# Interface mutations in a nanobody designed against VapC

## The starting interface

The target is the ribonuclease VapC from Leptospira, and the binder is a 113-residue nanobody, numbered sequentially along its chain. All structures and binding effects here are model predictions, and experiments could show something different.

Target sequence: MLIDSDVLIDYLRGYEKAIGWLHSISEPISISGYSYFELVEGCRNTKDLQRLEKFISVFEVLWLEEKEIQHALSILKINKFKNGMGFIDCLIGQTCISYKRRLYTFNLKHYKAFPGIKISKPYEK

Starting design: QVQLQESGGGLVQAGGSLRLSCAASGNISRLGYRGWYRQAPGKEREFVAAINDGGNTAYADSVKGRFTISRDNAKNTVYLQMNSLKPEDTAVYYCASLLREYWGQGTQVTVSS

The nanobody sits across two helical stretches of the target. Its framework residues Y37 and F47, with A50 of CDR2, surround target H23, and the rest of CDR2 reaches target Y11, G14, E16, I19 and R51. Binder Y33 in CDR1 and L98 and L99 in CDR3 cover a hydrophobic patch around target F55 and V58. Salt bridges join binder D53 to target R51 and binder K64 to target E16.

Mutation positions always refer to the binder, and each variant is built on the current lead and compared with it.

## Loop contacts around target S26, R51 and V58

The first variant changes R to T at position 30 and R to Q at position 100. R30 lies against target V58 and hydrogen-bonds to the S57 backbone, while R100 meets target S26 and the S24 backbone. Predicted affinity increases, and both mutations enter the current lead. T30 keeps the V58 contact, Q100 bonds to the target H23 backbone, and binder S29 gains a hydrogen bond to target S57. Shorter, neutral side chains may suit these edges, though neither mutation is isolated.

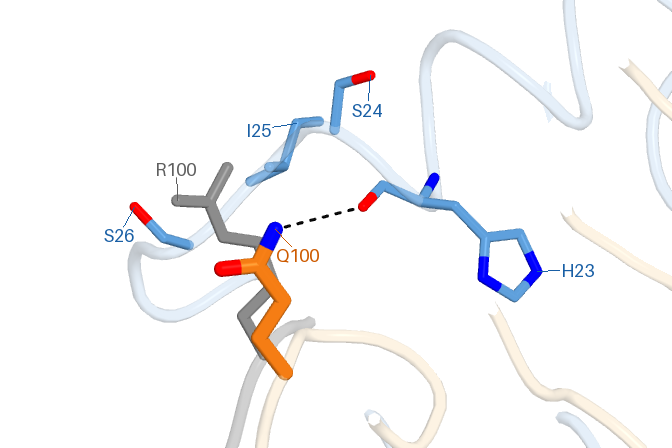
R to Q at position 100 near target H23 and S26, with the old side chain gray, the new one orange and target residues blue. Dashes in these pictures mark polar contacts in a single prediction; the description keeps to bonds found in a majority of the models.

In CDR2, N52 hydrogen-bonds to the target Y11 backbone and D53 pairs with target R51. With N to P at position 52 and D to N at position 53, the variant scores far below the current lead. The model cannot place it reliably, plausibly because proline has no hydrogen-bond donor and asparagine no charge.

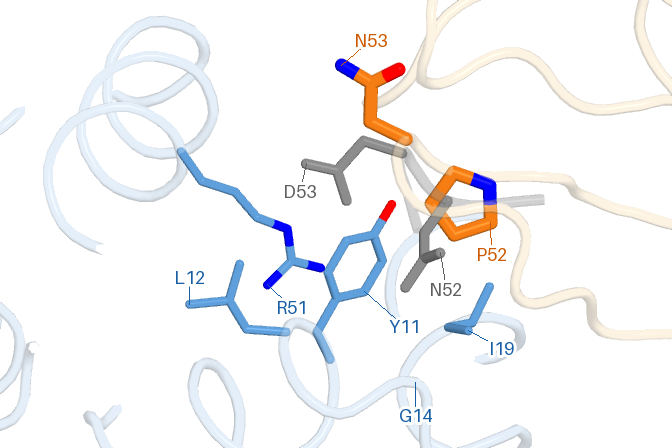
N to P at position 52 and D to N at position 53, with target Y11 and R51.

Next come G to I at position 35, which grazes target H23, and N to K at position 56, which rests on target G14. Predicted binding is much weaker. No dependable pose emerges, and either larger side chain could crowd its site.

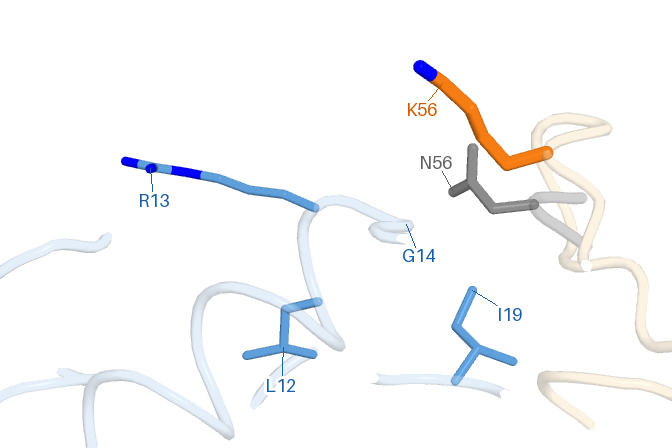
N to K at position 56, with target R13 and G14.

A CDR3 variant combines L to Y at position 99 with Q back to R at position 100. L99 touches target L22, I29, V58 and F59, and Q100 holds the target H23 backbone. Predicted affinity decreases sharply. Y99 retains only V58, R100 finds no lasting partner, and binder S29 loses its contacts, suggesting that the added bulk displaces the binder.

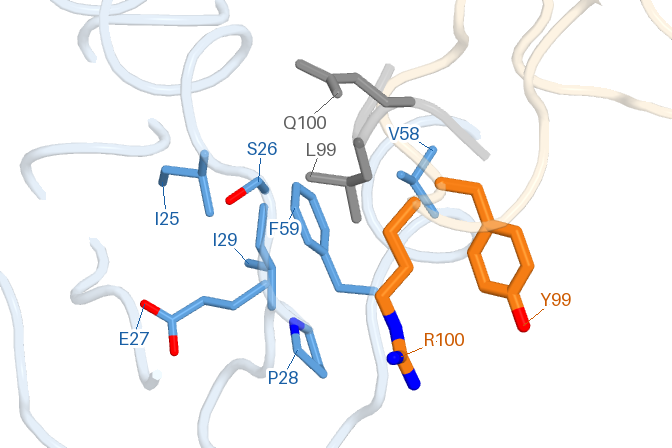
L to Y at position 99 and Q to R at position 100, with target S26, I29, V58 and F59.

T to I at position 30, beside target V58, is paired with G to Q at position 54, at the fringe of target R51. The variant is superior by the score and becomes the current lead. I30 stays on V58 and Q54 now lies along R51, so either may bury more surface.

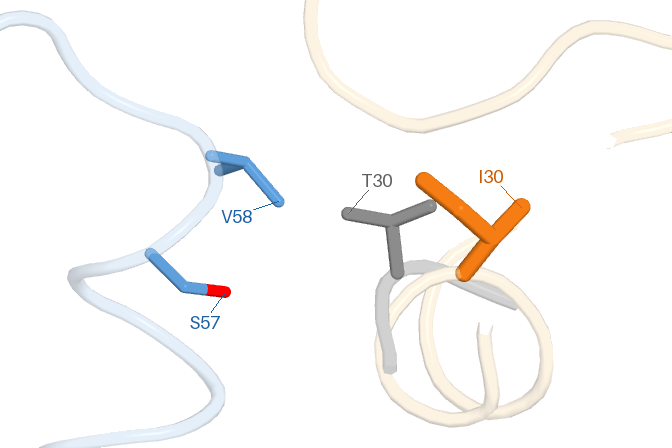
T to I at position 30, with target S57 and V58.

S to R at position 29 and D to G at position 53 replace a contact with target K54 and the salt bridge to target R51. The result is far inferior by the score. Its placement is uncertain, perhaps because the binder gains a positive charge and loses a negative one opposite a basic surface.

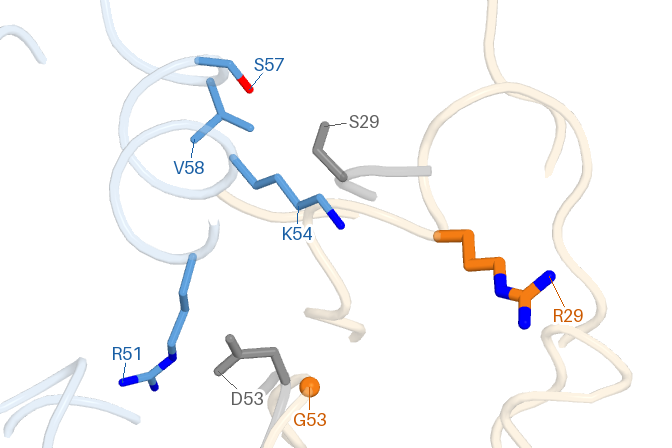
S to R at position 29 and D to G at position 53, overlaid on the earlier pose, with target R51 and K54.

## The surface around target E16 and H23

I to A at position 51 and Y to R at position 59 alter residues that only brush target H23 and E16, respectively. Predicted affinity is essentially unchanged, and the current lead stays. Both new residues remain peripheral, and R59 forms no salt bridge with E16.

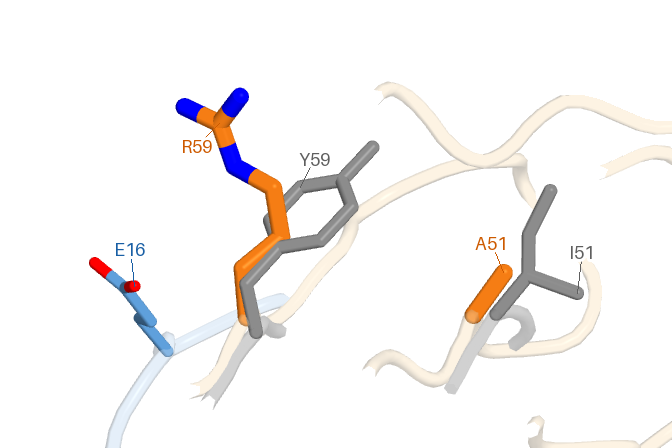
I to A at position 51 and Y to R at position 59, with target E16.

The following variant takes R to T at position 34, marginal to target H23, and A to H at position 58, against target E16 and I19. It scores well below the current lead. H58 adds hydrogen bonds to E16, but binder Y37 and F47 lose packing with target H23 and G20. The histidine may wedge the framework away.

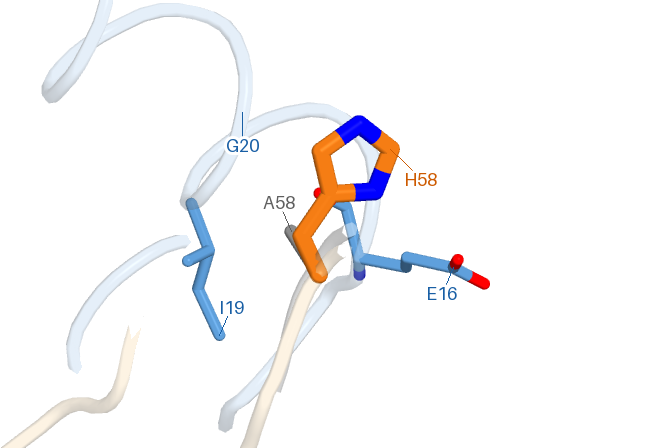
A to H at position 58, with target E16, I19 and G20.

Aromatic rings arrive with S to F at position 29, which contacts target K54, and R to Y at position 34, which skims target H23. Predicted binding is weaker. F29 makes only glancing contact with target K54 and S57, and Y34 remains marginal, so neither ring appears to find a pocket.

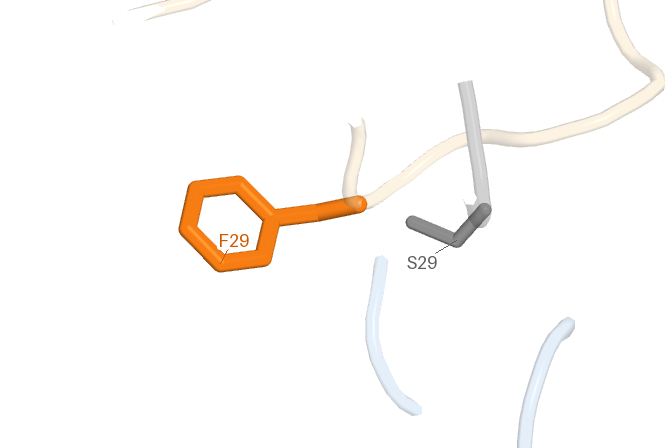
S to F at position 29, with the old binder overlaid on the new pose.

I to L at position 51, on the edge of target H23, accompanies Q to T at position 100, which bonds to the target H23 and I25 backbone. Predicted affinity decreases. L51 stays peripheral, T100 has no persistent contact, and binder L98 slips off target V58. Threonine is probably too short to replace the glutamine's hydrogen bonds.

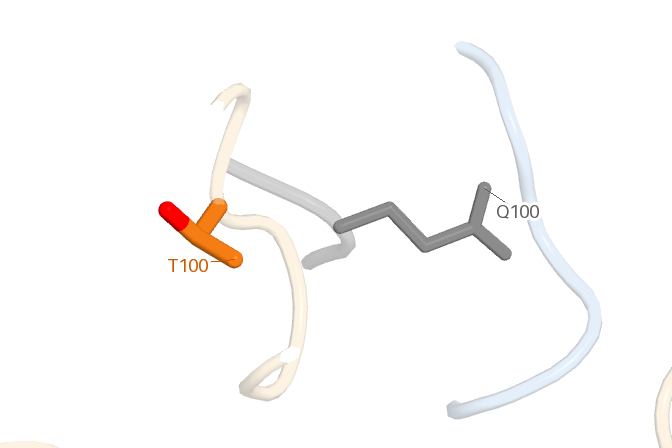
Q to T at position 100, with the old binder overlaid on the new pose.

## The hydrophobic patch and neighboring loops

Binder L98 nestles among target L22, H23, F55 and V58, while G35 just reaches target H23. A variant with G to W at position 35 and L to A at position 98 is markedly inferior by the score. The model finds no convincing arrangement. Alanine could leave a cavity, and tryptophan may not fit.

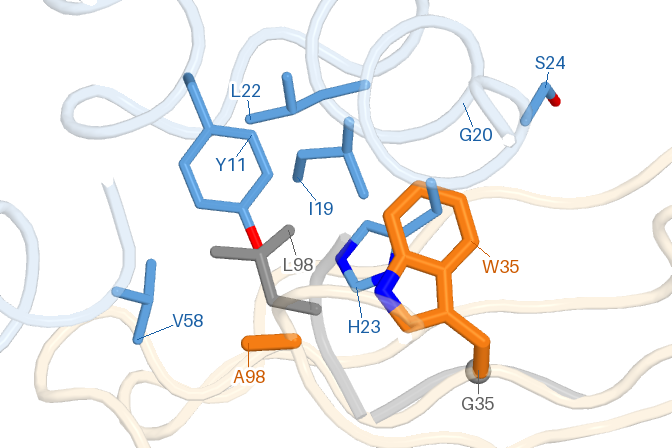
G to W at position 35 and L to A at position 98, overlaid on the earlier pose, with target L22, H23 and V58.

The same contacts are probed with G to F at position 35 and L to I at position 98. Predicted binding is far weaker, and the pose is unresolved. Isoleucine preserves leucine's size, which casts suspicion on bulk at position 35, although its different branching could also matter.

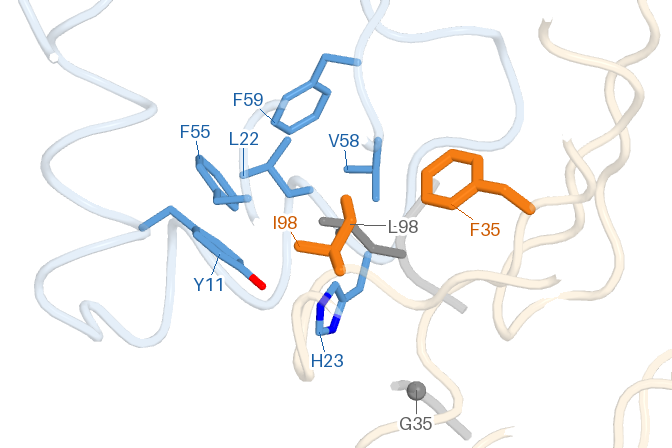
G to F at position 35 and L to I at position 98, with target L22, H23, F55 and V58.

G to I at position 32, which has no regular target contact, comes with L to G at position 99, which covers target L22, I29, V58 and F59. This variant scores above the current lead and replaces it. I32 still has no stable partner and G99 makes only faint contact, but binder Y33 gains target V58 and L98 gains target Y11. The loops may settle differently, although the contacts do not fully explain the gain.

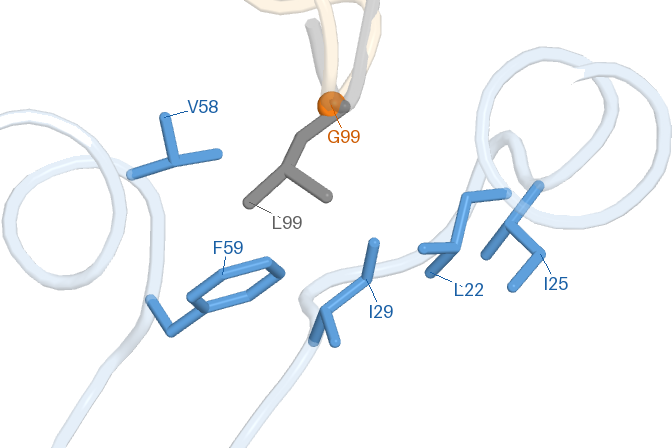
L to G at position 99, with target L22, I29, V58 and F59.

N to E at position 56 changes the residue on target G14, and G to P at position 99 changes one lightly touching target I25, I29 and V58. Predicted affinity decreases steeply. No reliable pose is found. Repulsion from target E16 or a stiffer CDR3 could be responsible.

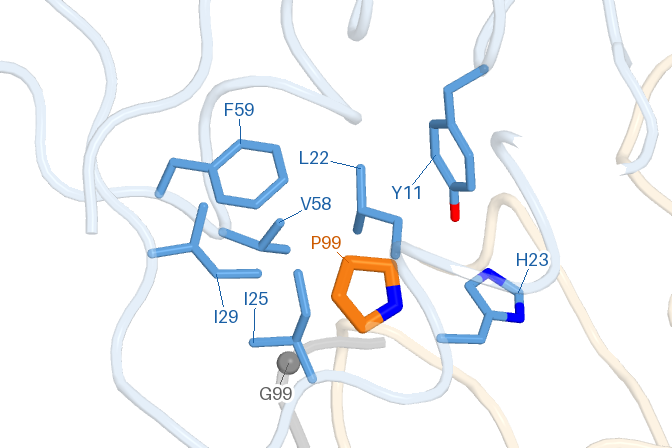
G to P at position 99, with target I25, I29, V58 and F59.

Binder Y33 spans target Y11, F55 and V58, and D53 still pairs with target R51. With Y to K at position 33 and D to S at position 53, predicted binding is much weaker. The docking is uncertain, consistent with losing both an aromatic contact and a salt bridge.

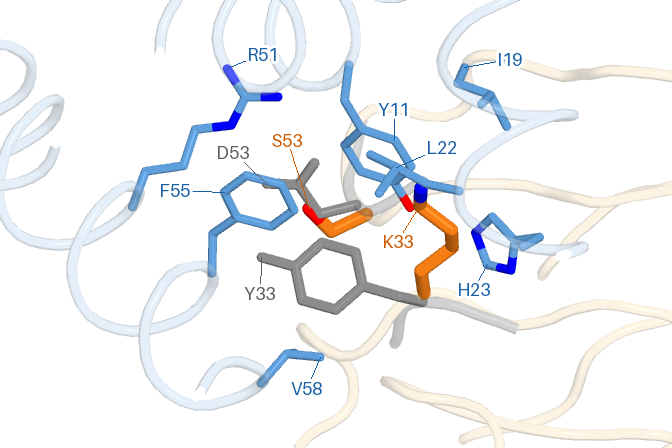
Y to K at position 33 and D to S at position 53, overlaid on the earlier pose, with target Y11, R51 and F55.

I to L at position 51, near target Y11 and H23, returns alongside L to K at position 98, in the center of the patch. The variant scores far below the current lead. K98 keeps target H23 and bonds to the I25 backbone but abandons Y11, L22, F55 and V58, while binder Q100 loses its contacts. The charge probably resists burial.

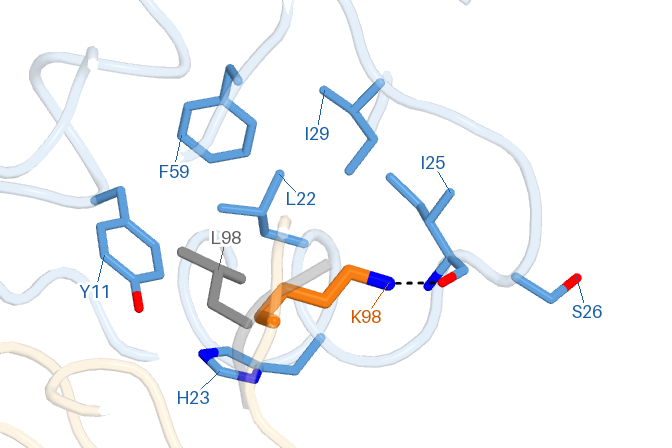
L to K at position 98, with target Y11, L22, H23 and I25.

A to K at position 50, which sits against target H23, is combined with G back to L at position 99, near target I29 and V58. Predicted affinity decreases greatly, and the binder has no well-defined position. Earlier leads accommodate L99, so crowding by K50 is the likelier cause.

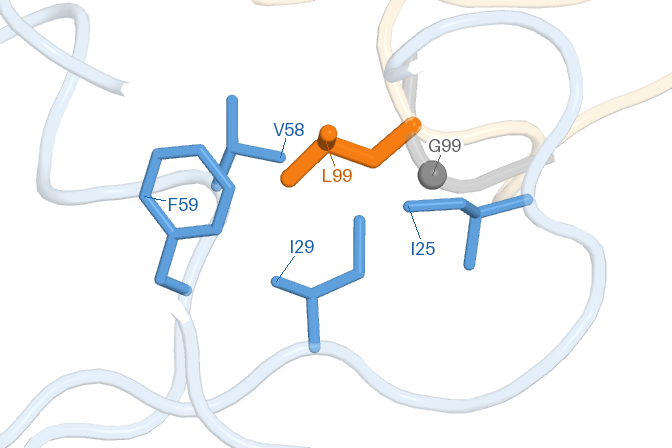
G to L at position 99, overlaid on the earlier pose, with target I29, V58 and F59.

I to V at position 30 trims a contact with target S57 and V58, while N to Y at position 52 replaces the hydrogen bond to target Y11. The pair is far inferior by the score. No trustworthy pose results, and the large tyrosine seems more disruptive than the conservative valine.

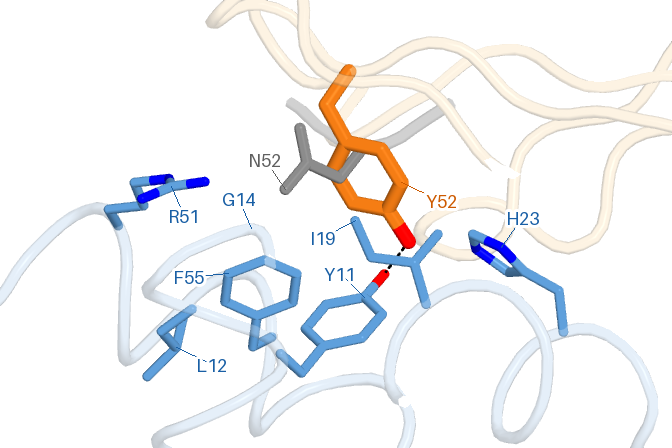
N to Y at position 52, with target Y11, G14 and I19.

Q to V at position 54, against target R51, is tested with G to P at position 99, at the rim of the patch. The variant scores about level with the current lead and is not adopted. V54 keeps R51, and P99 meets target I29, V58 and F59, while binder L98 trades target F55 and V58 for F59. Proline can thus be accommodated, which points to E56 as the problem in the earlier pairing.

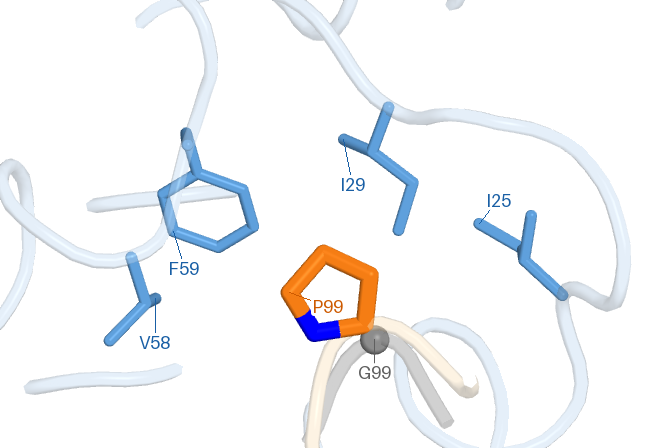
G to P at position 99, with target I25, I29, V58 and F59.

## The final interface

The best design carries R to I at position 30, G to I at position 32, G to Q at position 54, L to G at position 99 and R to Q at position 100. It scores far above the starting design, and its interface is predicted with confidence.

Final design: QVQLQESGGGLVQAGGSLRLSCAASGNISILIYRGWYRQAPGKEREFVAAINDQGNTAYADSVKGRFTISRDNAKNTVYLQMNSLKPEDTAVYYCASLGQEYWGQGTQVTVSS

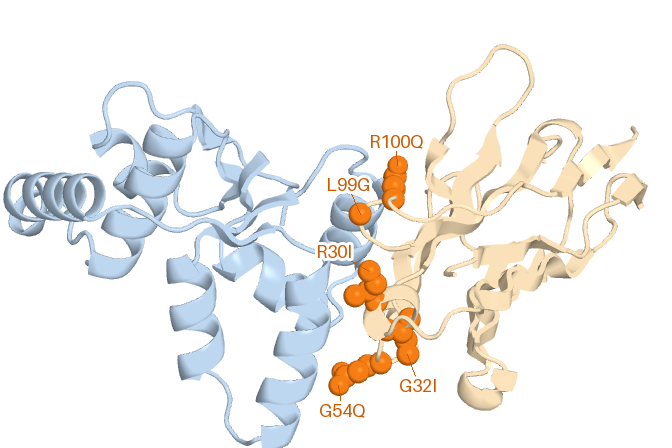
The final complex, with the target pale blue, the binder pale orange and side chains that differ from the start as orange spheres.

Because every variant carries paired mutations, preferences at single positions remain inferences. The predictions favor an aromatic Y33 and an aliphatic L98 on the target patch of Y11, L22, F55 and V58, with I30 at its edge. Around target H23, they favor keeping binder Y37 and F47, small residues at positions 35, 50 and 58, and a glutamine at position 100 that reaches the target backbone. In CDR2, they favor N52 bonding to target Y11, a neutral N56 on target G14 and an acidic D53 opposite target R51.

Position 99 accepts glycine, leucine or proline in a suitable context, whereas the tyrosine variant fares poorly. The changes to avoid are added bulk at positions 29, 35, 50, 52 and 58, a charge at positions 33, 56 or 98, and loss of the salt bridge to target R51.